# Reading a nanobody interface on ribosome hibernation promoting factor

The target, ribosome hibernation promoting factor from Anaeromyxobacter (possibly one domain of it): MQVNITFRHLEPTEALKSHVKGRVEHVQRYIDRPSEAHAVLHVENLDHHAEITVKAGRFLLRGTARSADMYASIDQAADKIERQLKKHKEKLTNHYKSNGTPAPWAPVDVRHDVLDILEHPERPSHRVVKSKKFQARAMSVDEAILQLELLDAKFYVFQNAEDRAVNVVYRRDDGGFGLIEARPS

The starting nanobody: QVQLQESGGGLVQAGGSLRLSCAASGRTSDILAMGWFRQAPGKEREFVAAISSYSDYAKYVDSVKGRFTISRDNSKNTVYLEMNSLKPEDTAVYYCGASERSLYYALNPENYDYWGQGTQVTVSS

Predicted structure:
């Protein structure tokens, strides 16, 4: 497994690199094909944050953790990914592609901004505190629900494979899922 | 299944040294931590040291820090406990354990899935 590690606001060490690589190699046992992983390690005040992302075929798994000990945070983040791989083993290992050739659709670019809203009502404004860009992938609604679960995310933007429309699947407060479809009329 | 076999126990004078070994066999690929616990007569089993199966990260109980060293040989699936400056209060049966959970959870004996039969360490004054 190829493992890339990003260190933010802390010095890289060989001990941390070894720990990430070793723990993530154990995750590879639950993935039936070559895979890659990316770990982001950062310290904020006394909190040690670890975010690990693993690609398993067409799916992306994400685990995050924070604690007073970076080694514990790495282990906890990886434990979450391993748990998801075990839970969804059949879907991840037996998933078939039609033809294996992607449809020649125009890519749909997505920008996701996280906003900070000023508390002063006399001068209301917002500030972008995080911005991410990605392409909405073509998939079925069932695949998008699975991808949402594997990312442990609140929502997931994708291109519906049946009609090329942009959809958003999201997790409801009651534990179910919602689907938003956006189509030109 | 995983089987654990301890060795290296015995009788030693205070201030002496011993090296315990724990060889693991069977399906060891799911083991994320291995550790040593000890039980003196009339006491509960207590944590001594544990090491990650995939790095050199290790934890120790305070009473053995600086005196004991845990290490691992991946080629032999074996964990070692080097015990130096031994004291009579170190006298106990030492048990090797293996856990399918990460080291963060492996300080608690309830989180160990496999145990060895134990090896006696006796430190005479």
């Amino acid at each position: 497994m190829q493992v890339n590690i990003t260190f933010r606001h802390l010095e890289p060490t060989e001990a941390l690199k070894s720990h990430v690589k070793g723990r993530v190699e154990h995750v590879q046992r639950y993935i039936d094909r070559p895979s890659e992983a990316h770990a982001v390690l950062h310290v904020e005040n006394l909190d040690h944050h670890a975010e690990i992302t693993v690609k398993a075929g067409r799916f992306l798994l994400r685990g995050t953790a924070r604690s007073a000990d970076m080694y514990a945070s790495i282990d906890q983040a990886a434990d979450k990914i391993e748990r998801q791989l075990k839970k969804h083993k059949e879907k991840l290992t037996n998933h078939y592609k039609s033809n294996g050739t992607p449809a020649p659709w125009a890519p749909v670019d997505v920008r996701h901004d996280v906003l900070d809203i000023l508390e002063h009502p006399e001068r209301p404004s917002h500030r972008v505190v995080k911005s991410k860009k990605f392409q909405a992938r073509a998939m079925s609604v069932d695949e998008a629900i699975l991808q949402l679960e594997l990312l442990d995310a609140k929502f997931y933007v994708f291109q519906n494979a049946e009609d090329r429309a942009v959809n958003v699947v999201y997790r409801r407060d009651d534990g179910g899922f919602g689907l938003i479809e956006a189509r030109p009329s | 299944q995983v089987q654990l076999q301890e060795s290296g126990g015995g009788l030693v004078q205070a201030g002496g040294s011993l090296r315990l070994s724990c060889a693991a066999s069977g399906r060891t690929s799911d083991i994320l931590a291995m550790g040593w616990f000890r039980q003196a007569p009339g006491k509960e089993r207590e944590f001594v040291a544990a090491i990650s199966s995939y790095s050199d990260y290790a934890k120790y109980v305070d009473s053995v820090k600086g005196r004991f060293t845990i290490s691992r040989d991946n080629s032999k699936n074996t964990v070692y406990l080097e015990m130096n400056s031994l004291k009579p209060e170190d006298t106990a049966v030492y048990y090797c354990g293996a856990s399918e959970r990460s080291l963060y959870y492996a300080l608690n004996p309830e989180n160990y899935d496999y145990w060895g039969q134990g090896t006696q360490v006796t430190v005479s004054s």

The site is mostly helical. One stretch of the target supplies S18, H19, G22, R23, H26, R29 and Y30, while another supplies Y71, A72, D75, Q76 and D79, with D69 in a nearby loop. Numbering runs sequentially along each chain and follows no antibody scheme. All structures and binding effects here are computed predictions, and none has been measured.

## CDR2 and its neighbouring loops

What does Y57L do in the nanobody's CDR2? It ranks worse than the starting design. The tyrosine lies against the target's H19 and Y71 and hydrogen-bonds to its D69, whereas the leucine variant cannot be placed reliably. Leucine is hydrophobic but has neither a flat ring nor a hydroxyl, and either loss could matter.

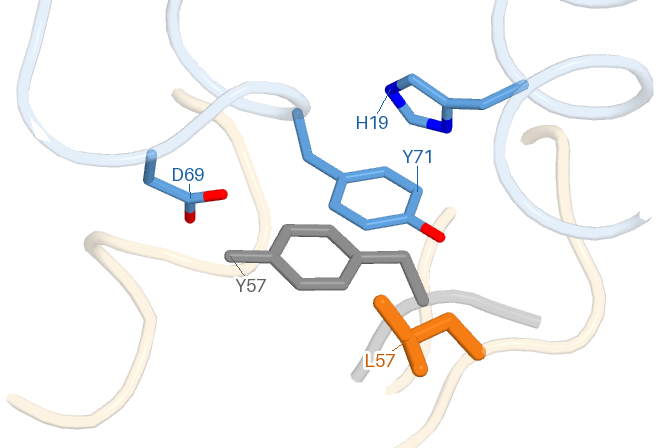
Y57L is shown with the old side chain in gray, the new one in orange, and the target's H19, D69 and Y71 in blue. In every panel, a dashed line is a polar contact in that particular model; the discussion ignores those that don't recur across predictions.

How does A106S fare in CDR3? It scores about level with the starting design and is not kept. Neither alanine nor serine makes lasting contact with the target, so the added hydroxyl has no evident partner. Elsewhere, the binder's S29 gains a hydrogen bond to the target's R29, with no apparent benefit.

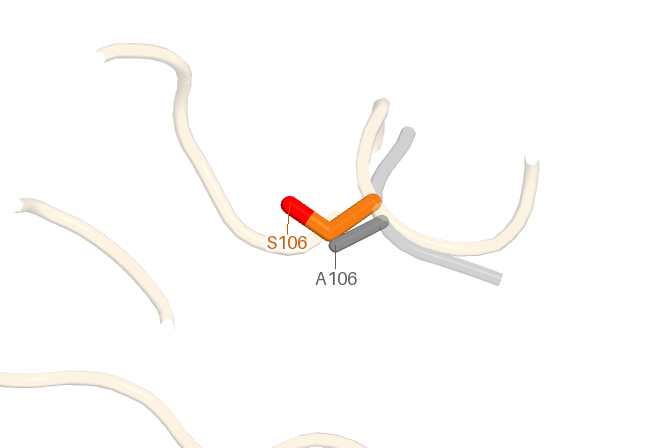
A106S is shown with no target residue close enough to draw.

What happens with S29H+Y54F, spanning CDR1 and CDR2? The pair is expected to hurt. Beforehand, the backbone of the binder's S29 hydrogen-bonds to the target's R29, and Y54 rests on the target's H19, G22, R23 and H26 while bonding to D75. The variant has no dependable pose, and this round cannot divide the blame between a bulkier residue 29 and a missing hydroxyl at 54.

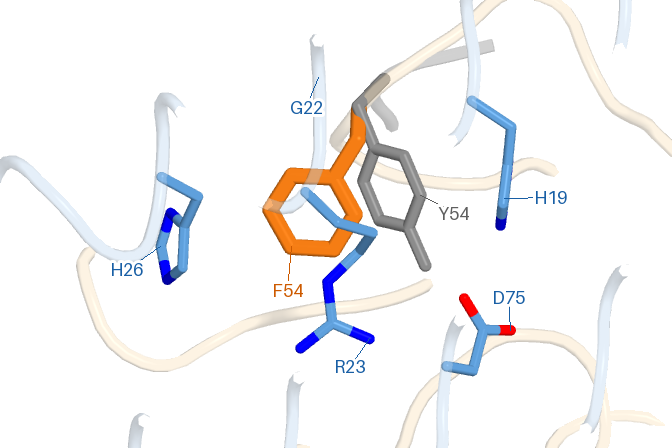
Y54F is shown among the target's H19, G22, R23, H26 and D75.

Where does S55G leave the design? It comes out behind in the prediction. This CDR2 serine both touches and hydrogen-bonds to the target's H19, and with glycine the binder's placement becomes uncertain. Removing the side chain probably costs that anchor and may also loosen the loop.

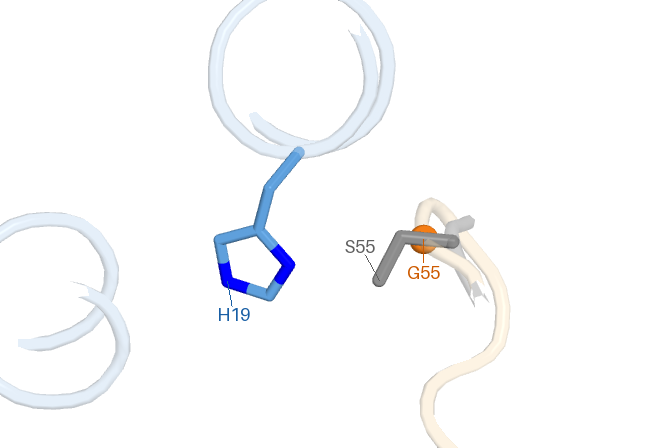
S55G is overlaid on the earlier design's pose beside the target's H19.

What comes of S52T, also in CDR2? It ranks better and becomes the best design so far. Serine and threonine both only graze the target's H19, so the contacts do not explain the gain. Threonine keeps the hydroxyl and adds a methyl branch, which might steady the loop.

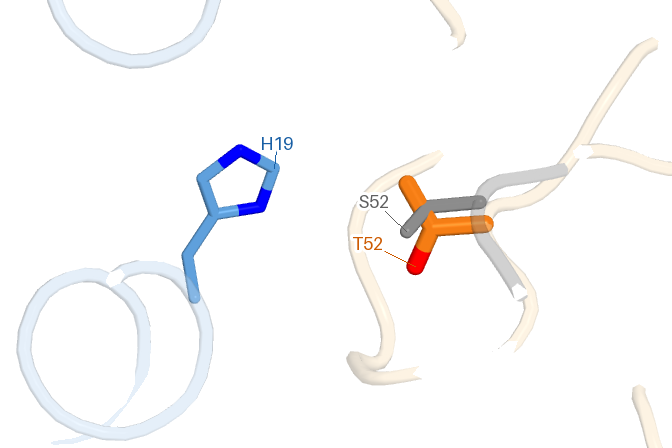
S52T is shown near the target's H19.

What does Y54F do alone, on this new background? It scores below the best design so far. Phenylalanine still lies on the target's H19, G22 and R23, but the hydrogen bond to D75 and the contact with H26 disappear. Since only a hydroxyl is removed, that group seems to hold the ring in place while tying together the two stretches of the site.

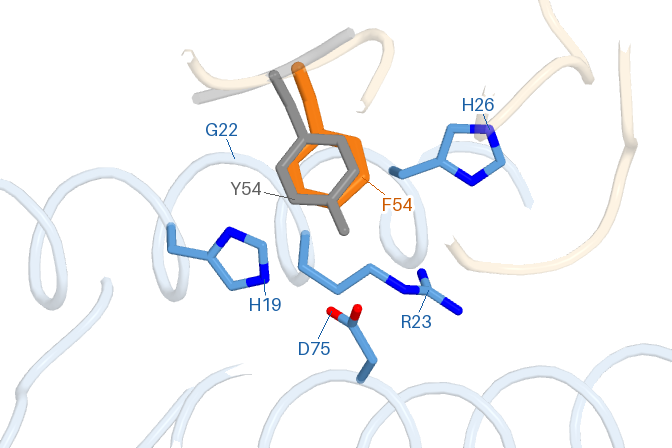
Y54F is shown with the target's H19, G22, R23, H26 and D75.

How does Y57F+Y105R compare? The pair comes out ahead in the prediction, and both mutations are carried forward alongside S52T. F57 keeps the ring against the target's H19 and Y71 but gives up the bond to D69. In CDR3, Y105 only brushes the target's D79, and R105 has no persistent contact. Nothing in these contacts accounts for the gain, and this round alone cannot credit either mutation.

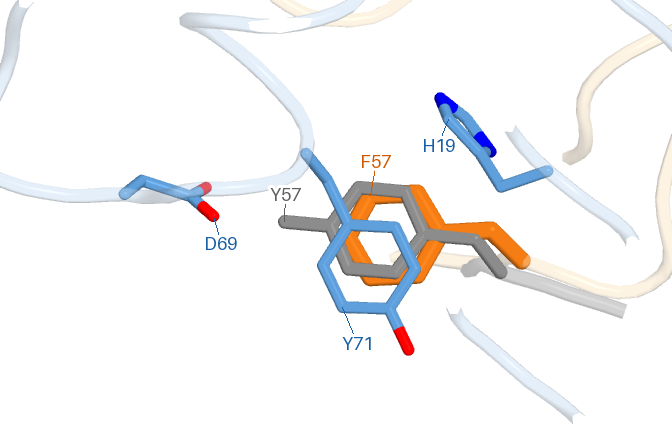
Y57F is shown beside the target's H19, D69 and Y71.

## The CDR1 edge and positions around it

What is the effect of S29Q in CDR1? The ranking stays about the same, so serine remains. In the best design so far, the binder's S29 bonds through its backbone to the target's H26 and R29, and through its side chain to R29. Glutamine retains only the backbone bonds, while the binder's S102 gains a bond to the target's R23. The backbone may matter more here than the serine hydroxyl, though the new bond could be masking a loss.

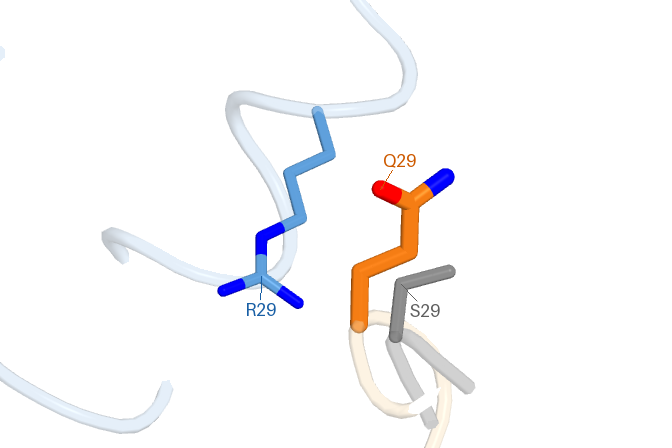
S29Q is shown next to the target's R29.

What follows from D30I+T52Q, in CDR1 and CDR2? This variant is far inferior by the score and has no reliable pose. The binder's D30 forms a salt bridge with the target's R29, which isoleucine cannot do. Glutamine, meanwhile, puts a longer side chain where T52 just grazes the target's H19. Lost charge pairing and crowding are both plausible causes, and neither is isolated.

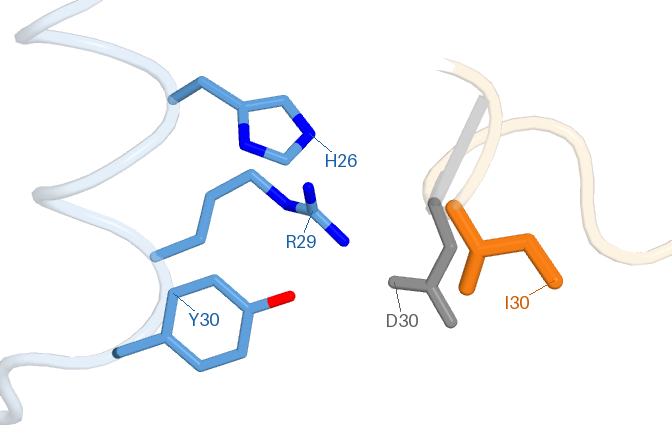
D30I is overlaid on the earlier design's pose near the target's H26, R29 and Y30.

How does the design respond to L103F in CDR3? It ranks worse. Leucine and phenylalanine each make only glancing contact with the target's D75, which leaves the drop unexplained. Possibly the larger, rigid ring fits less well within the binder's own loop.

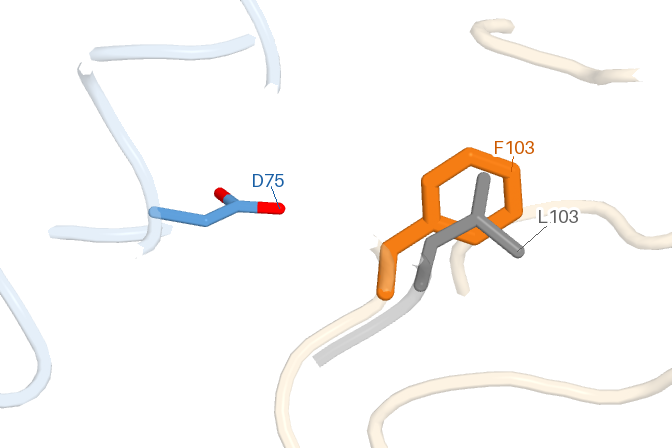
L103F is shown near the target's D75.

What about T52H+S55G, both in CDR2? Together they score far below the best design so far. T52 skims the target's H19 and S55 hydrogen-bonds to it, but the variant settles into no trustworthy pose. S55G is already unfavorable alone, and the bulky histidine may add to the damage, although the differing backgrounds prevent a clean comparison.

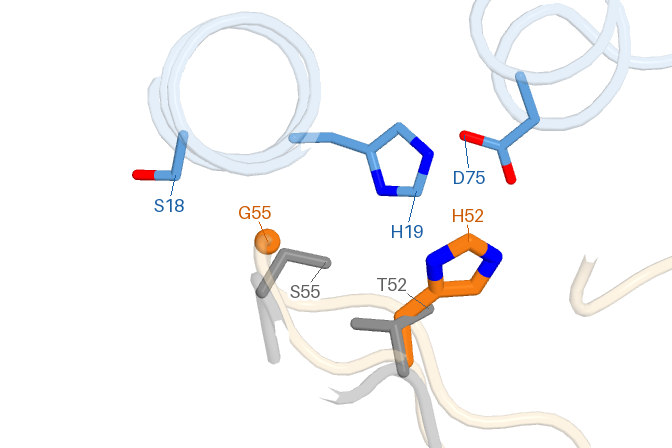
T52H+S55G is overlaid on the earlier design's pose with the target's S18, H19 and D75.

What does L32Q do in CDR1? It is expected to hurt greatly. Leucine sits against the target's H26, and with glutamine the complex is no longer modelled with confidence. The two side chains are similar in size, which suggests that this spot needs a nonpolar surface against the histidine ring.

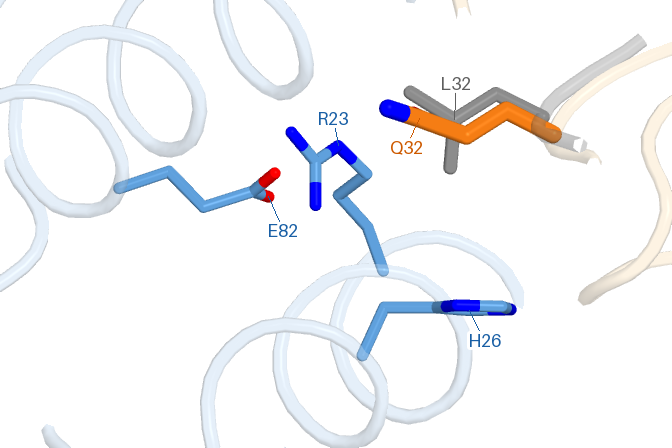
L32Q is shown with the target's R23, H26 and E82.

## CDR2 and CDR3 along the acidic stretch

What happens when F57Y returns tyrosine to CDR2? It is superior by the score and becomes the best design so far. The ring stays on the target's H19 and Y71, and the hydroxyl again bonds to D69, a likely source of the gain. The binder's S102 also picks up a bond to the target's R23.

This design differs from the earlier S52T design only by Y105R and ranks above it, so the arginine can now be credited. Its positive charge might suit the target's acidic D75 and D79 from a distance, but no steady contact confirms that.

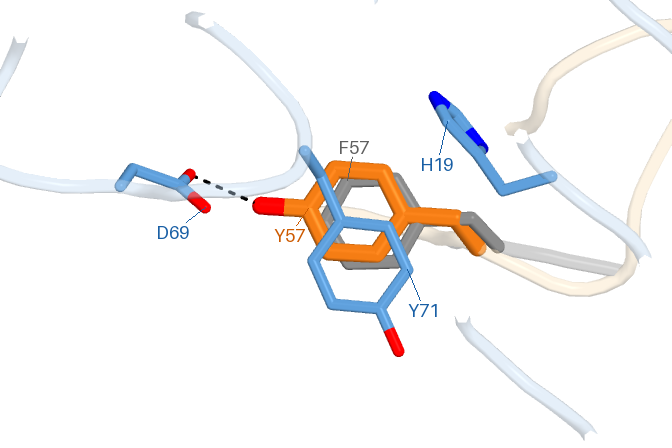
F57Y is shown with the target's H19, D69 and Y71.

How does E110S fare in CDR3? It makes little difference to the prediction, and glutamate stays. Neither residue engages the target steadily, so this negative charge appears unimportant to the interface.

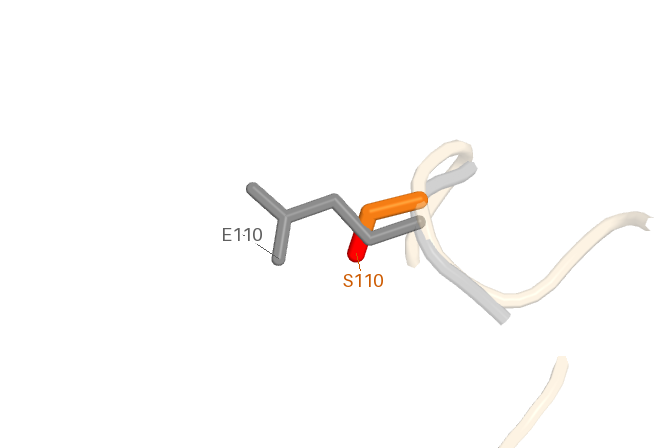
E110S is shown with no target residue within drawing range.

What is the result of S102R in CDR3? It comes out far behind in the prediction. Serine nestles against the target's D75 and hydrogen-bonds to R23 and D79, whereas the arginine variant has no convincing placement. Although arginine can pair with aspartates, it is probably too long for this space, and it brings a like charge close to R23.

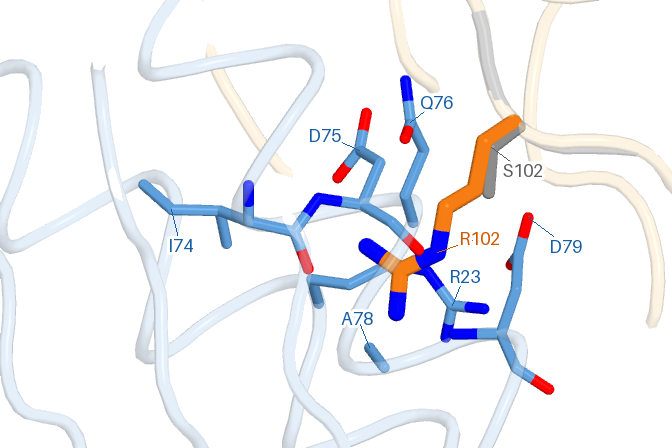
S102R is overlaid on the earlier design's pose among the target's R23, I74, D75, Q76, A78 and D79.

And what of L103A, one position along? It ranks far worse. Alanine, like leucine, only skims the target's D75, but the binder's neighbouring Y104 loses its packing against the target's D79. With phenylalanine also unfavorable here, leucine may be the size that supports the loop and positions Y104.

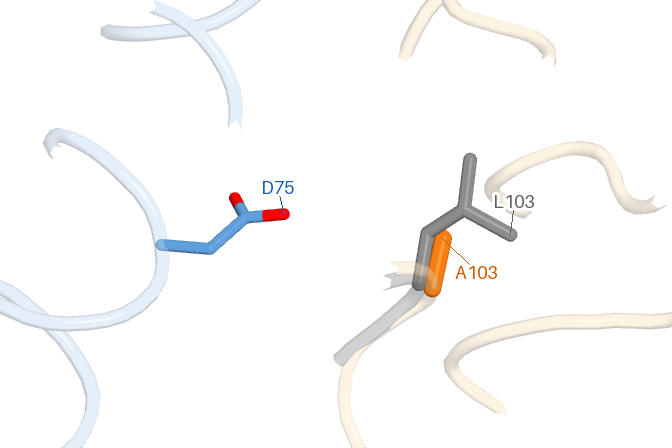
L103A is shown near the target's D75.

## The interface as a whole

The overall best design carries S52T+Y105R: QVQLQESGGGLVQAGGSLRLSCAASGRTSDILAMGWFRQAPGKEREFVAAITSYSDYAKYVDSVKGRFTISRDNSKNTVYLEMNSLKPEDTAVYYCGASERSLYRALNPENYDYWGQGTQVTVSS

It ranks far better than the start, and its predicted interface is moderately confident.

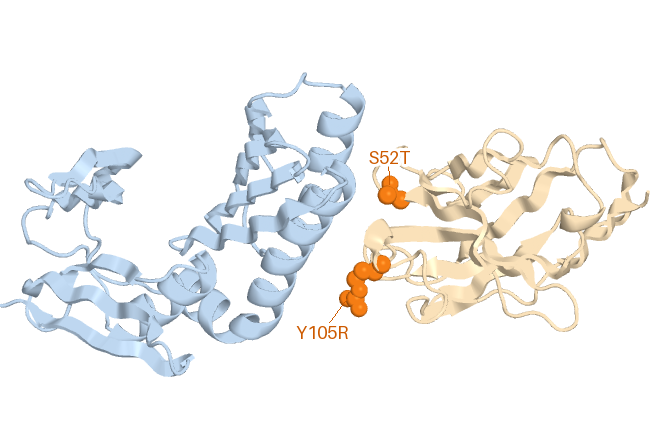
The whole final complex is shown with the target in pale blue, the binder in pale orange, and side chains that differ from the start as orange spheres.

In CDR2, the predictions favor tyrosines that both pack and hydrogen-bond. Y54 covers the target's H19, G22, R23 and H26 and reaches D75, while Y57 rests on H19 and Y71 and reaches D69. Phenylalanine is inferior at both positions. The binder's S55 supplies a small polar partner for H19, and threonine is preferred at 52. Its K59, never varied, forms a salt bridge with the target's D69.

In CDR1, they favor nonpolar L32 against the target's H26. The binder's D30 and S29 meet the target's R29, although the need for D30 is not tested alone and position 29 tolerates glutamine.

In CDR3, they favor small, polar S102 between the target's R23 and D79, leucine at 103 and arginine at 105. The binder's Y104, also never varied, spreads over the target's A72, D75, Q76 and D79 and hydrogen-bonds to D79. Positions 106 and 110 accept serine with little effect.

The predictions argue against losing either CDR2 tyrosine's hydroxyl, and against leucine at 57, glycine at 55, glutamine at 32, arginine at 102, and alanine or phenylalanine at 103. Larger residues at 52 are also suspect, though they appear only in paired mutations.